The target is a four helix bundle protein from bacteria, and the sequence shown may be one domain of it.

Target, numbered in order along the chain: MQDFKKLLVWQKSFDFVSAIYQHTAMYPSEEKYALISQTRRAVISISNNIAEGCGRFTQNDLVHFLQMSLGSANEVENCLLIANSLKYLSDENMNELNDRNTEIRKMMLSLIDKIRKGN

Starting binder, a nanobody, numbered the same way: EVQLQASGGGFVQPGGSLRLSCAASGSTSSSDYMGWFRQAPGKEREFVSAINIDDSRFSYYADSVKGRFTISRDNSKNTVYLQMNSLRAEDTATYYCAPLEYGYIDGDPDYWGQGTQVTVSS

Predicted starting complex, target first:
């Protein structure tokens, strides 16, 4: 088992939650149980899946949960694109958030690749 | 194998500033981040800051230095900098630079170099 708090990708995904909460708070209130809720669940799942993978006994299980985290990151991207298309999120803010999401995805892919090649 | 050399340490009064440099010779082909670490006497080495070597817009800071330290990179010189402002006595340590292995912020890669001493004395 590994301490997930020592992974930079976990720390960045944890900090990313705050940014998503700040921006989604500006969405129309009718989205509270729709786009707001879906986006917030997806971004929390990024860091949750990293943490759960680190609690497992095998590197194959760690990779499995990192792949689930990648799926959640894709869901965040989709939610941000929807918010932008509905004009809830400016092009500049959507690009900034999506750049952070993309960095997190790339870090997880790099970690998966290193685990598979090293083990 | 990469060779890393940290420099720019010195003596400074509280509230002062220093700029550390980390020059790499050779290639750091497998790491997404270069990091700064520090070790005070009698303490474990701790993470200070990291920068994405492919996209310098992305950096990260330990809570203890956030707002006071700035990491940056000069791609043309393959050099990473740590600008340290508003220095405090607790910043006194030997500072090291190293790639983040597997993206972990802990570690003790003594083979990454000697470090540079920063002393903040009131």
């Amino acid at each position: 088992m590994q301490d997930f708090k020592k992974l930079l990708v976990w720390q960045k995904s944890f900090d990313f939650v705050s940014a998503i909460y700040q921006h989604t708070a500006m969405y129309p209130s009718e989205e509270k149980y729709a786009l707001i809720s879906q986006t917030r669940r997806a971004v929390i799942s990024i860091s949750n899946n990293i943490a759960e993978g680190c609690g497992r006994f095998t590197q194959n299980d760690l990779v499995h949960f990192l792949q689930m985290s990648l799926g959640s990151a894709n869901e965040v991207e989709n939610c941000l694109l929807i918010a932008n298309s509905l004009k809830y999120l400016s092009d500049e803010n959507m690009n900034e958030l999506n750049d952070r999401n993309t960095e997190i995805r790339k870090m997880m892919l790099s970690l998966i690749d290193k685990i598979r090649k090293g083990n | 194998e990469v060779q890393l050399q940290a420099s720019g340490g010195g003596f400074v009064q509280p509230g002062g500033s220093l700029r550390l440099s980390c020059a790499a010779s050779g290639s750091t082909s497998s790491s997404d981040y270069m990091g700064w670490f520090r070790q005070a006497p009698g303490k474990e080495r701790e993470f200070v800051s990291a920068i994405n070597i492919d996209d310098s817009r992305f950096s990260y800071y330990a809570d203890s230095v956030k707002g006071r330290f700035t990491i940056s990179r000069d791609n043309s010189k393959n050099t990473v900098y740590l600008q340290m402002n508003s220095l405090r006595a607790e910043d006194t340590a030997t500072y090291y630079c190293a790639p983040l292995e597997y993206g972990y912020i802990d570690g003790d890669p003594d083979y990454w170099g000697q470090g540079t001493q920063v002393t903040v004395s009131s």

Every complex here was a computed model, and each verdict on binding came from scoring those models, not from a measurement.

## Candidate 1: G103A

The first swap sat in CDR3, the binder's third loop. G103 had no side chain to offer, but its backbone hydrogen-bonded to the backbone of the target's L8. Alanine added a single methyl group.

Next to the best design so far, the G103A variant was predicted to bind the target far worse, so the starting binder stayed in place. The model gave no trustworthy placement for A103, so its contacts can't be read. Perhaps there was little room for even a small side chain.

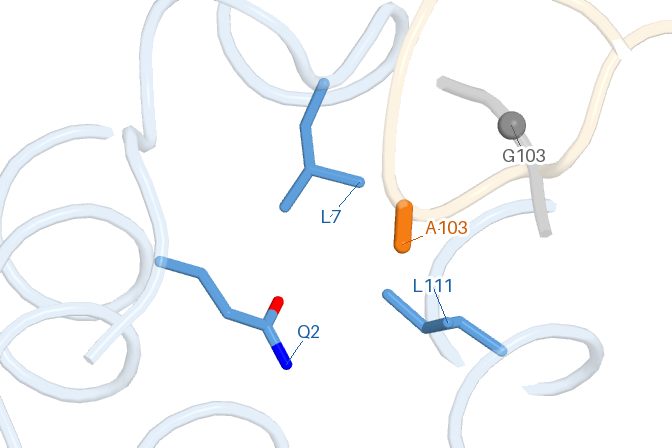
G103A laid onto the earlier design's pose, with the old side chain in gray, the new one in orange and target residues Q2, L7 and L111 in blue. Here and below, any dashes link polar atoms that lie close in one sampled model; the text follows the consensus of the predictions, so the two can differ.

## Candidate 2: I105H

Two positions along CDR3, I105 paired backbone to backbone with the target's K6, and its greasy side chain rested against K6 and L8.

According to the prediction, I105H made the binder much worse at holding the target, and the swap was dropped. Again the new residue had no reliable pose. A likely reason is polarity: histidine is a poorer partner than isoleucine for a leucine like L8.

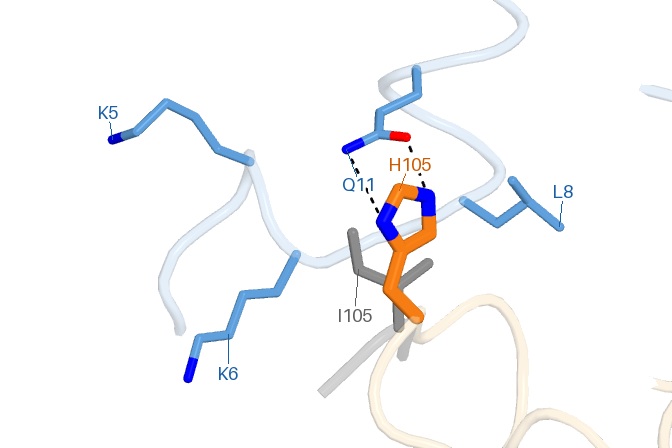
Close-up of I105H with target residues K5, K6, L8 and Q11.

## Candidate 3: N52M and Y102W

Two swaps came together here. N52, in CDR2, hydrogen-bonded to the target's E103. Y102, in CDR3, lay against the target's L111 and K114.

Under N52M with Y102W, predicted affinity for the target went down, and neither swap was kept. M52 now touched the target's M107, while W102 kept its old neighbors and reached M1 and I115 as well. But the binder's Y33 lost its hydrogen bond to E103, and R57 lost its salt bridge with D99. Methionine can't replace asparagine's hydrogen bond, which may have hurt, though the pair can't be separated.

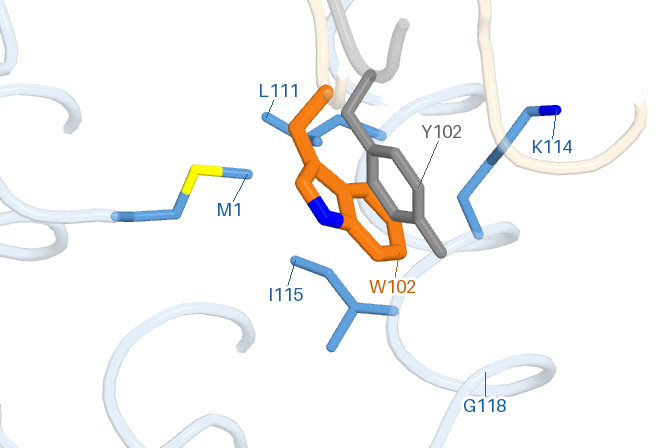
Close-up of Y102W with target residues M1, L111, K114, I115 and G118.

## Candidate 4: G103D

Back to G103, still hydrogen-bonded through its backbone to the target's L8. This time the swap brought in a negative charge.

Predicted affinity after G103D stood below that of the best design so far, so glycine stayed. The backbone bond to L8 survived, and D103 even formed a salt bridge with the target's K114. That new contact evidently didn't pay for the change; the added bulk may have been the cost.

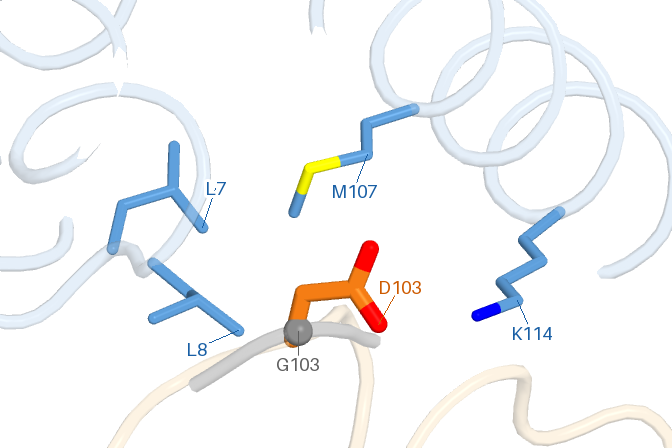
Close-up of G103D with target residues L7, L8, M107 and K114.

## Candidate 5: F58H

F58 sat in CDR2, its ring against two acidic target residues, D99 and E103. Histidine kept a ring but made it polar.

The predicted binding of the binder after F58H was better than that of the best design so far, and H58 was carried forward. It still touched D99 and E103 and now hydrogen-bonded to D99. Nearby, the binder's Y60 gained a hydrogen bond to D15. A polar ring plausibly suits acidic neighbors better than a purely greasy one.

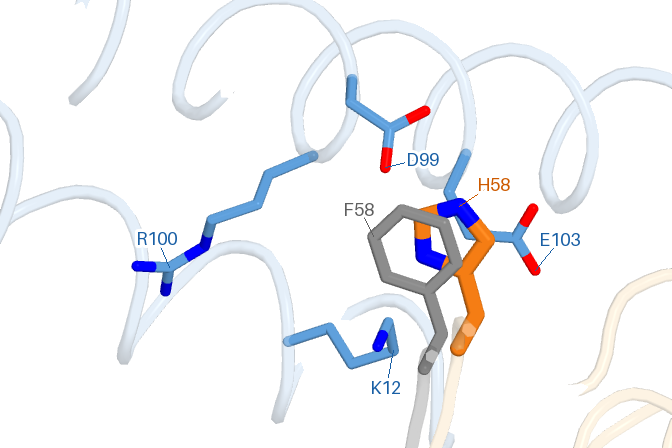
Close-up of F58H with target residues K12, D99, R100 and E103.

## Candidate 6: S30D

S30, in CDR1, was now only loosely in contact with the target's K114. Aspartate put a negative charge near that lysine.

Next to the best design so far, the S30D variant was predicted to bind the target about equally well, so it wasn't adopted. The new hydrogen bond to K114 came from D30's backbone, not its side chain. With no salt bridge formed, the added charge may simply have gone unused.

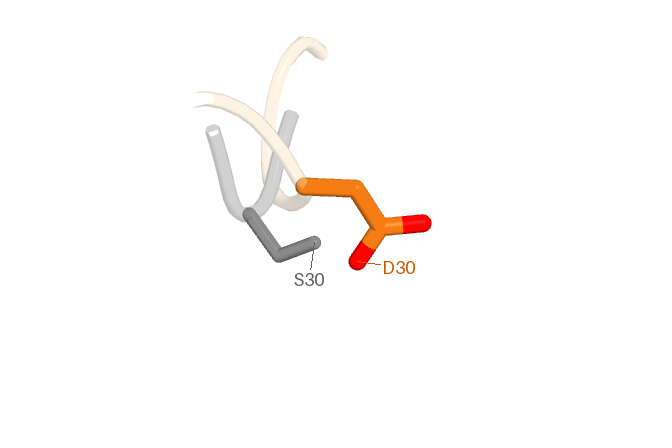
Close-up of S30D, with no target residue near enough to be drawn.

## Candidate 7: S30D and S31A

The same S30D swap returned, now with S31A beside it. Both serines had only marginal contact with the target's K114.

According to the prediction, S30D with S31A made the binder better at holding the target, and the pair became part of the best design so far. D30 again used its backbone to hydrogen-bond to K114, and A31 stayed marginal. The notable change was next door: the binder's D32 now formed a salt bridge with K114, an attraction of opposite charges that may explain the gain. S30D alone had made no clear difference, so S31A seemed to matter, but it was never tried by itself.

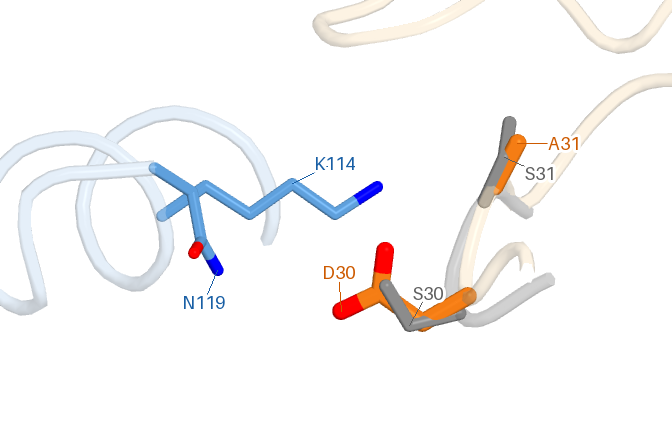
Close-up of S30D and S31A with target residues K114 and N119.

## Candidate 8: N52G

N52 came up again, this time alone. Its contact was the hydrogen bond to the target's E103, and glycine would remove the side chain altogether.

Under N52G, predicted affinity for the target went down sharply, and asparagine stayed. No dependable pose was available for G52. The simplest reading is that the hydrogen bond to E103 was worth having, and glycine had no side chain with which to make it.

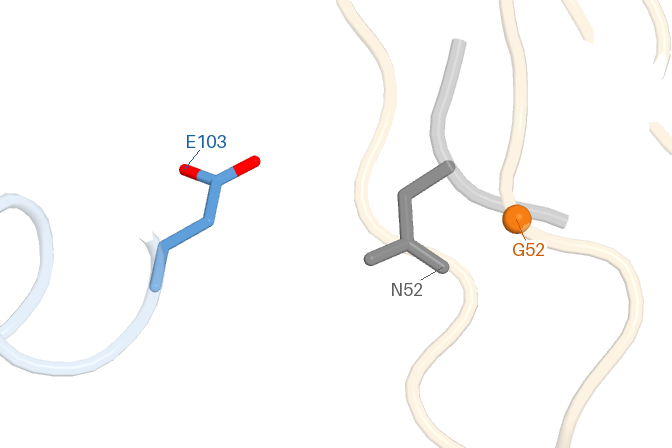
Close-up of N52G with target residue E103.

## Candidate 9: D32L

D32, in CDR1, was hydrogen-bonding to the target's S110 and holding its salt bridge with K114. Leucine offered neither charge nor polarity.

Predicted affinity after D32L stood below that of the best design so far, and the aspartate was retained. L32 turned to the target's M107 instead. Two other binder acids, D30 and E101, picked up salt bridges with K114, yet the prediction still fell. It seems a greasy side chain was a poor trade for an acid that served both S110 and K114.

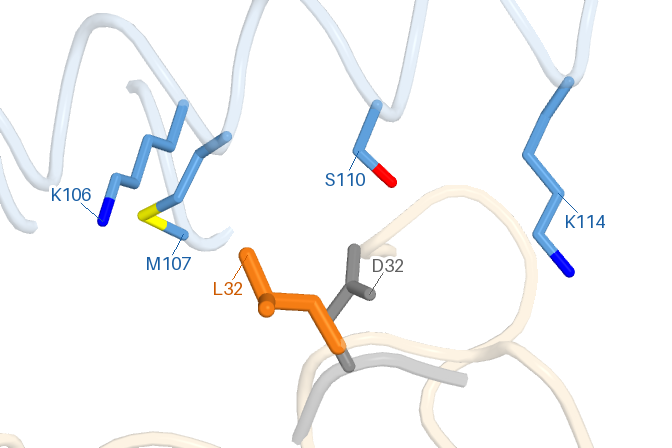
Close-up of D32L with target residues K106, M107, S110 and K114.

## Candidate 10: Y102G

By now Y102 lay against the target's L111, K114 and N119, and its side chain hydrogen-bonded to the backbone of N119. Glycine stripped all of that away.

The predicted binding of the binder after Y102G was worse than that of the best design so far, so the tyrosine remained. G102 had only slight contact with L7 and L111. The binder's K66 did gain a salt bridge with the target's D15, but elsewhere. The likely loss was the large aromatic surface.

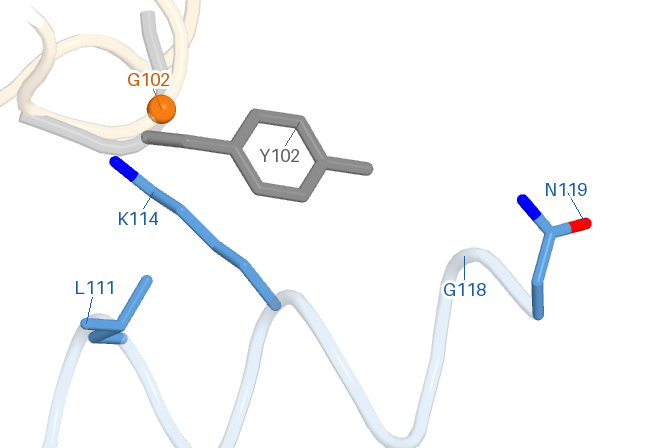
Close-up of Y102G with target residues L111, K114, G118 and N119.

## Candidate 11: G103N and Y104F

Another pair, side by side in CDR3. G103 held its backbone bond to the target's L8. Y104 hydrogen-bonded to Q2 and lay against Q2, K6 and L7.

Next to the best design so far, the variant with G103N and Y104F was predicted to bind the target far worse, and both swaps were dropped. N103 kept the backbone bond and touched M107. F104 kept its neighbors but, without a hydroxyl, lost the hydrogen bond to Q2. That loss and the new side chain at 103 could each have contributed; this test can't divide the blame.

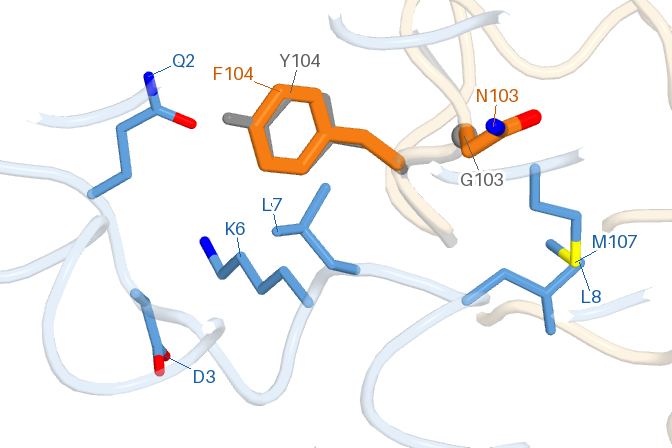
Close-up of G103N and Y104F with target residues Q2, D3, K6, L7, L8 and M107.

## Candidate 12: Y33I

Y33, in CDR1, did two jobs: its ring rested on the target's L8 and M107, and it hydrogen-bonded to E103. Isoleucine stayed greasy but had no ring and no hydroxyl.

According to the prediction, Y33I made the binder much worse at holding the target, and the tyrosine stayed. I33 had no reliable pose. Grease alone apparently couldn't stand in for a side chain that was both aromatic and polar.

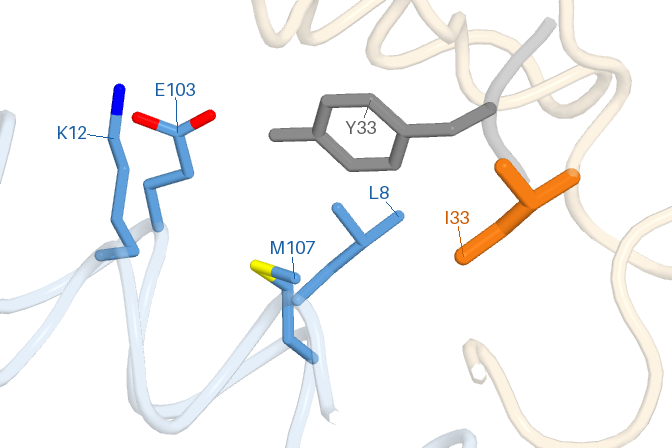
Close-up of Y33I with target residues L8, K12, E103 and M107.

## Candidate 13: Y104R

Y104 returned by itself, with its hydrogen bond to the target's Q2 and its contacts with Q2, K6 and L7. Arginine was long, flexible and positively charged.

Under Y104R, predicted affinity for the target went up, and R104 joined the best design so far. It kept the hydrogen bond to Q2 but lost the tyrosine's broader contacts, and the binder's D106 lost a salt bridge with K6. On paper that's fewer contacts, so they don't explain the improvement.

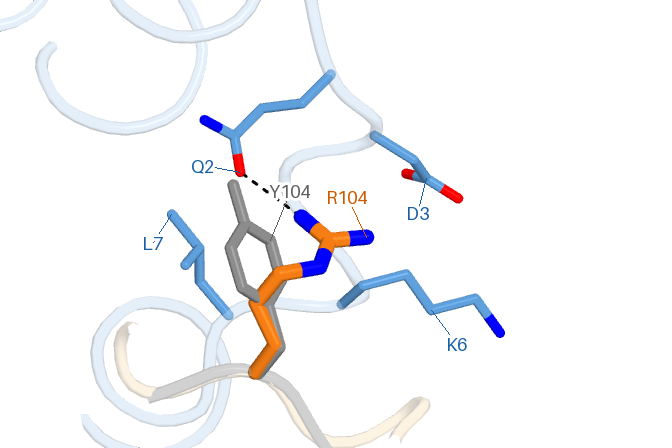
Close-up of Y104R with target residues Q2, D3, K6 and L7.

## Candidate 14: Y33K

Y33 was still touching the target's L8 and M107 and hydrogen-bonding to E103. Lysine brought a positive charge near that acid.

Predicted affinity after Y33K stood far below that of the best design so far, so it went no further. K33 could not be placed with confidence. A charge that might have suited E103 apparently didn't make up for losing the aromatic ring beside L8 and M107.

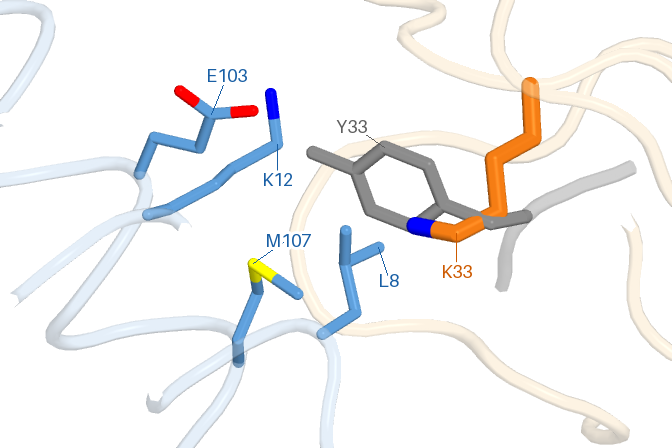
Close-up of Y33K with target residues L8, K12, E103 and M107.

## Candidate 15: D106Y

D106, late in CDR3, was resting against the target's K6, no longer in a salt bridge. Tyrosine was much larger and uncharged.

The predicted binding of the binder after D106Y was far worse than that of the best design so far, and the aspartate was kept. No trustworthy pose emerged for Y106. A bulky neutral ring may be a poor substitute for a small acid beside a lysine.

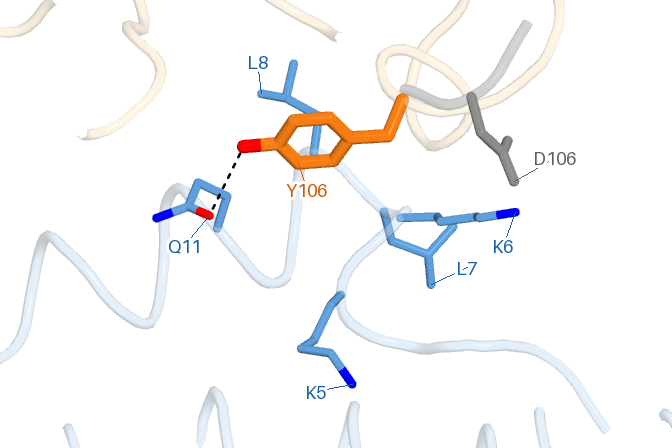
Close-up of D106Y with target residues K5, K6, L7, L8 and Q11.

## Candidate 16: G103D

The last swap repeated G103D, now in a binder that had changed around it. G103 still made its backbone bond to the target's L8.

Next to the best design so far, the G103D variant was predicted to bind the target worse, so glycine stayed. D103 kept the backbone bond and touched L8, but this time formed no salt bridge with K114. As before, an added side chain seemed unwelcome here.

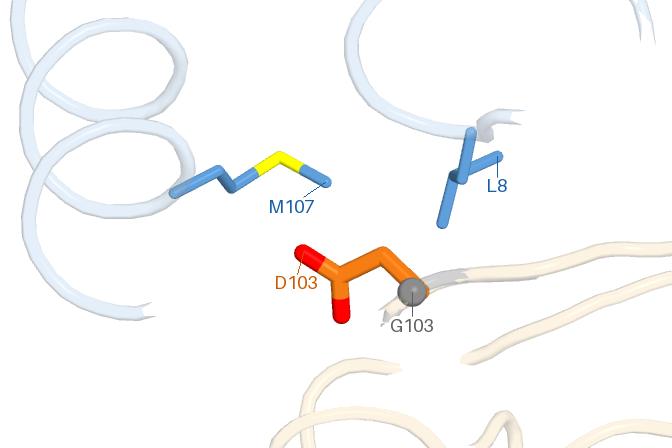
Close-up of G103D with target residues L8 and M107.

## Where it ended

The overall best was the binder from candidate 13, carrying S30D, S31A, F58H and Y104R. It was predicted to bind far better than the start.

Final binder: EVQLQASGGGFVQPGGSLRLSCAASGSTSDADYMGWFRQAPGKEREFVSAINIDDSRHSYYADSVKGRFTISRDNSKNTVYLQMNSLRAEDTATYYCAPLEYGRIDGDPDYWGQGTQVTVSS

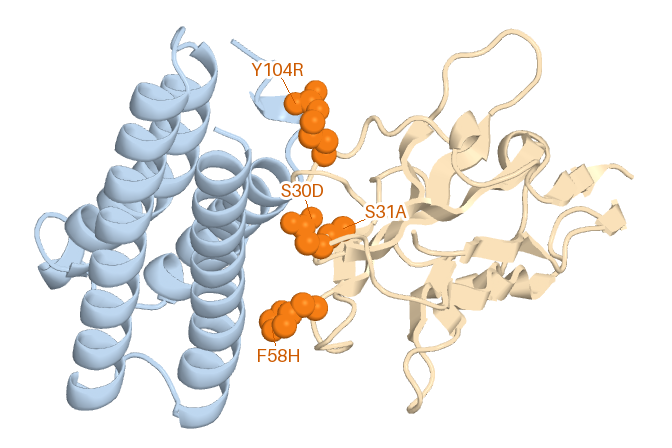
The whole final complex, with the target in pale blue, the binder in pale orange and the side chains that differ from the start as orange spheres.

## What this target wants from a binder

The predictions favor a tyrosine at 33, set against L8 and M107 and bonded to E103; neither grease nor charge alone replaced it. They favor asparagine at 52, also facing E103, and a polar ring at 58 beside D99 and E103.

Around K114, they favor an acid at 32 and a large aromatic at 102, where removing the side chain hurt. Tryptophan there was tried only alongside N52M, so it remains unsettled. S30D helped only in company with S31A.

In CDR3, they favor glycine at 103, since alanine and aspartate both lowered the prediction, as did asparagine in a paired test. They also favor isoleucine at 105 against K6 and L8, arginine at 104 near Q2, for reasons the contacts don't show, and a small acid at 106 by K6.

What to avoid, then, is side chains at 103, lost polar partners for E103, and greasy replacements for the acid facing K114.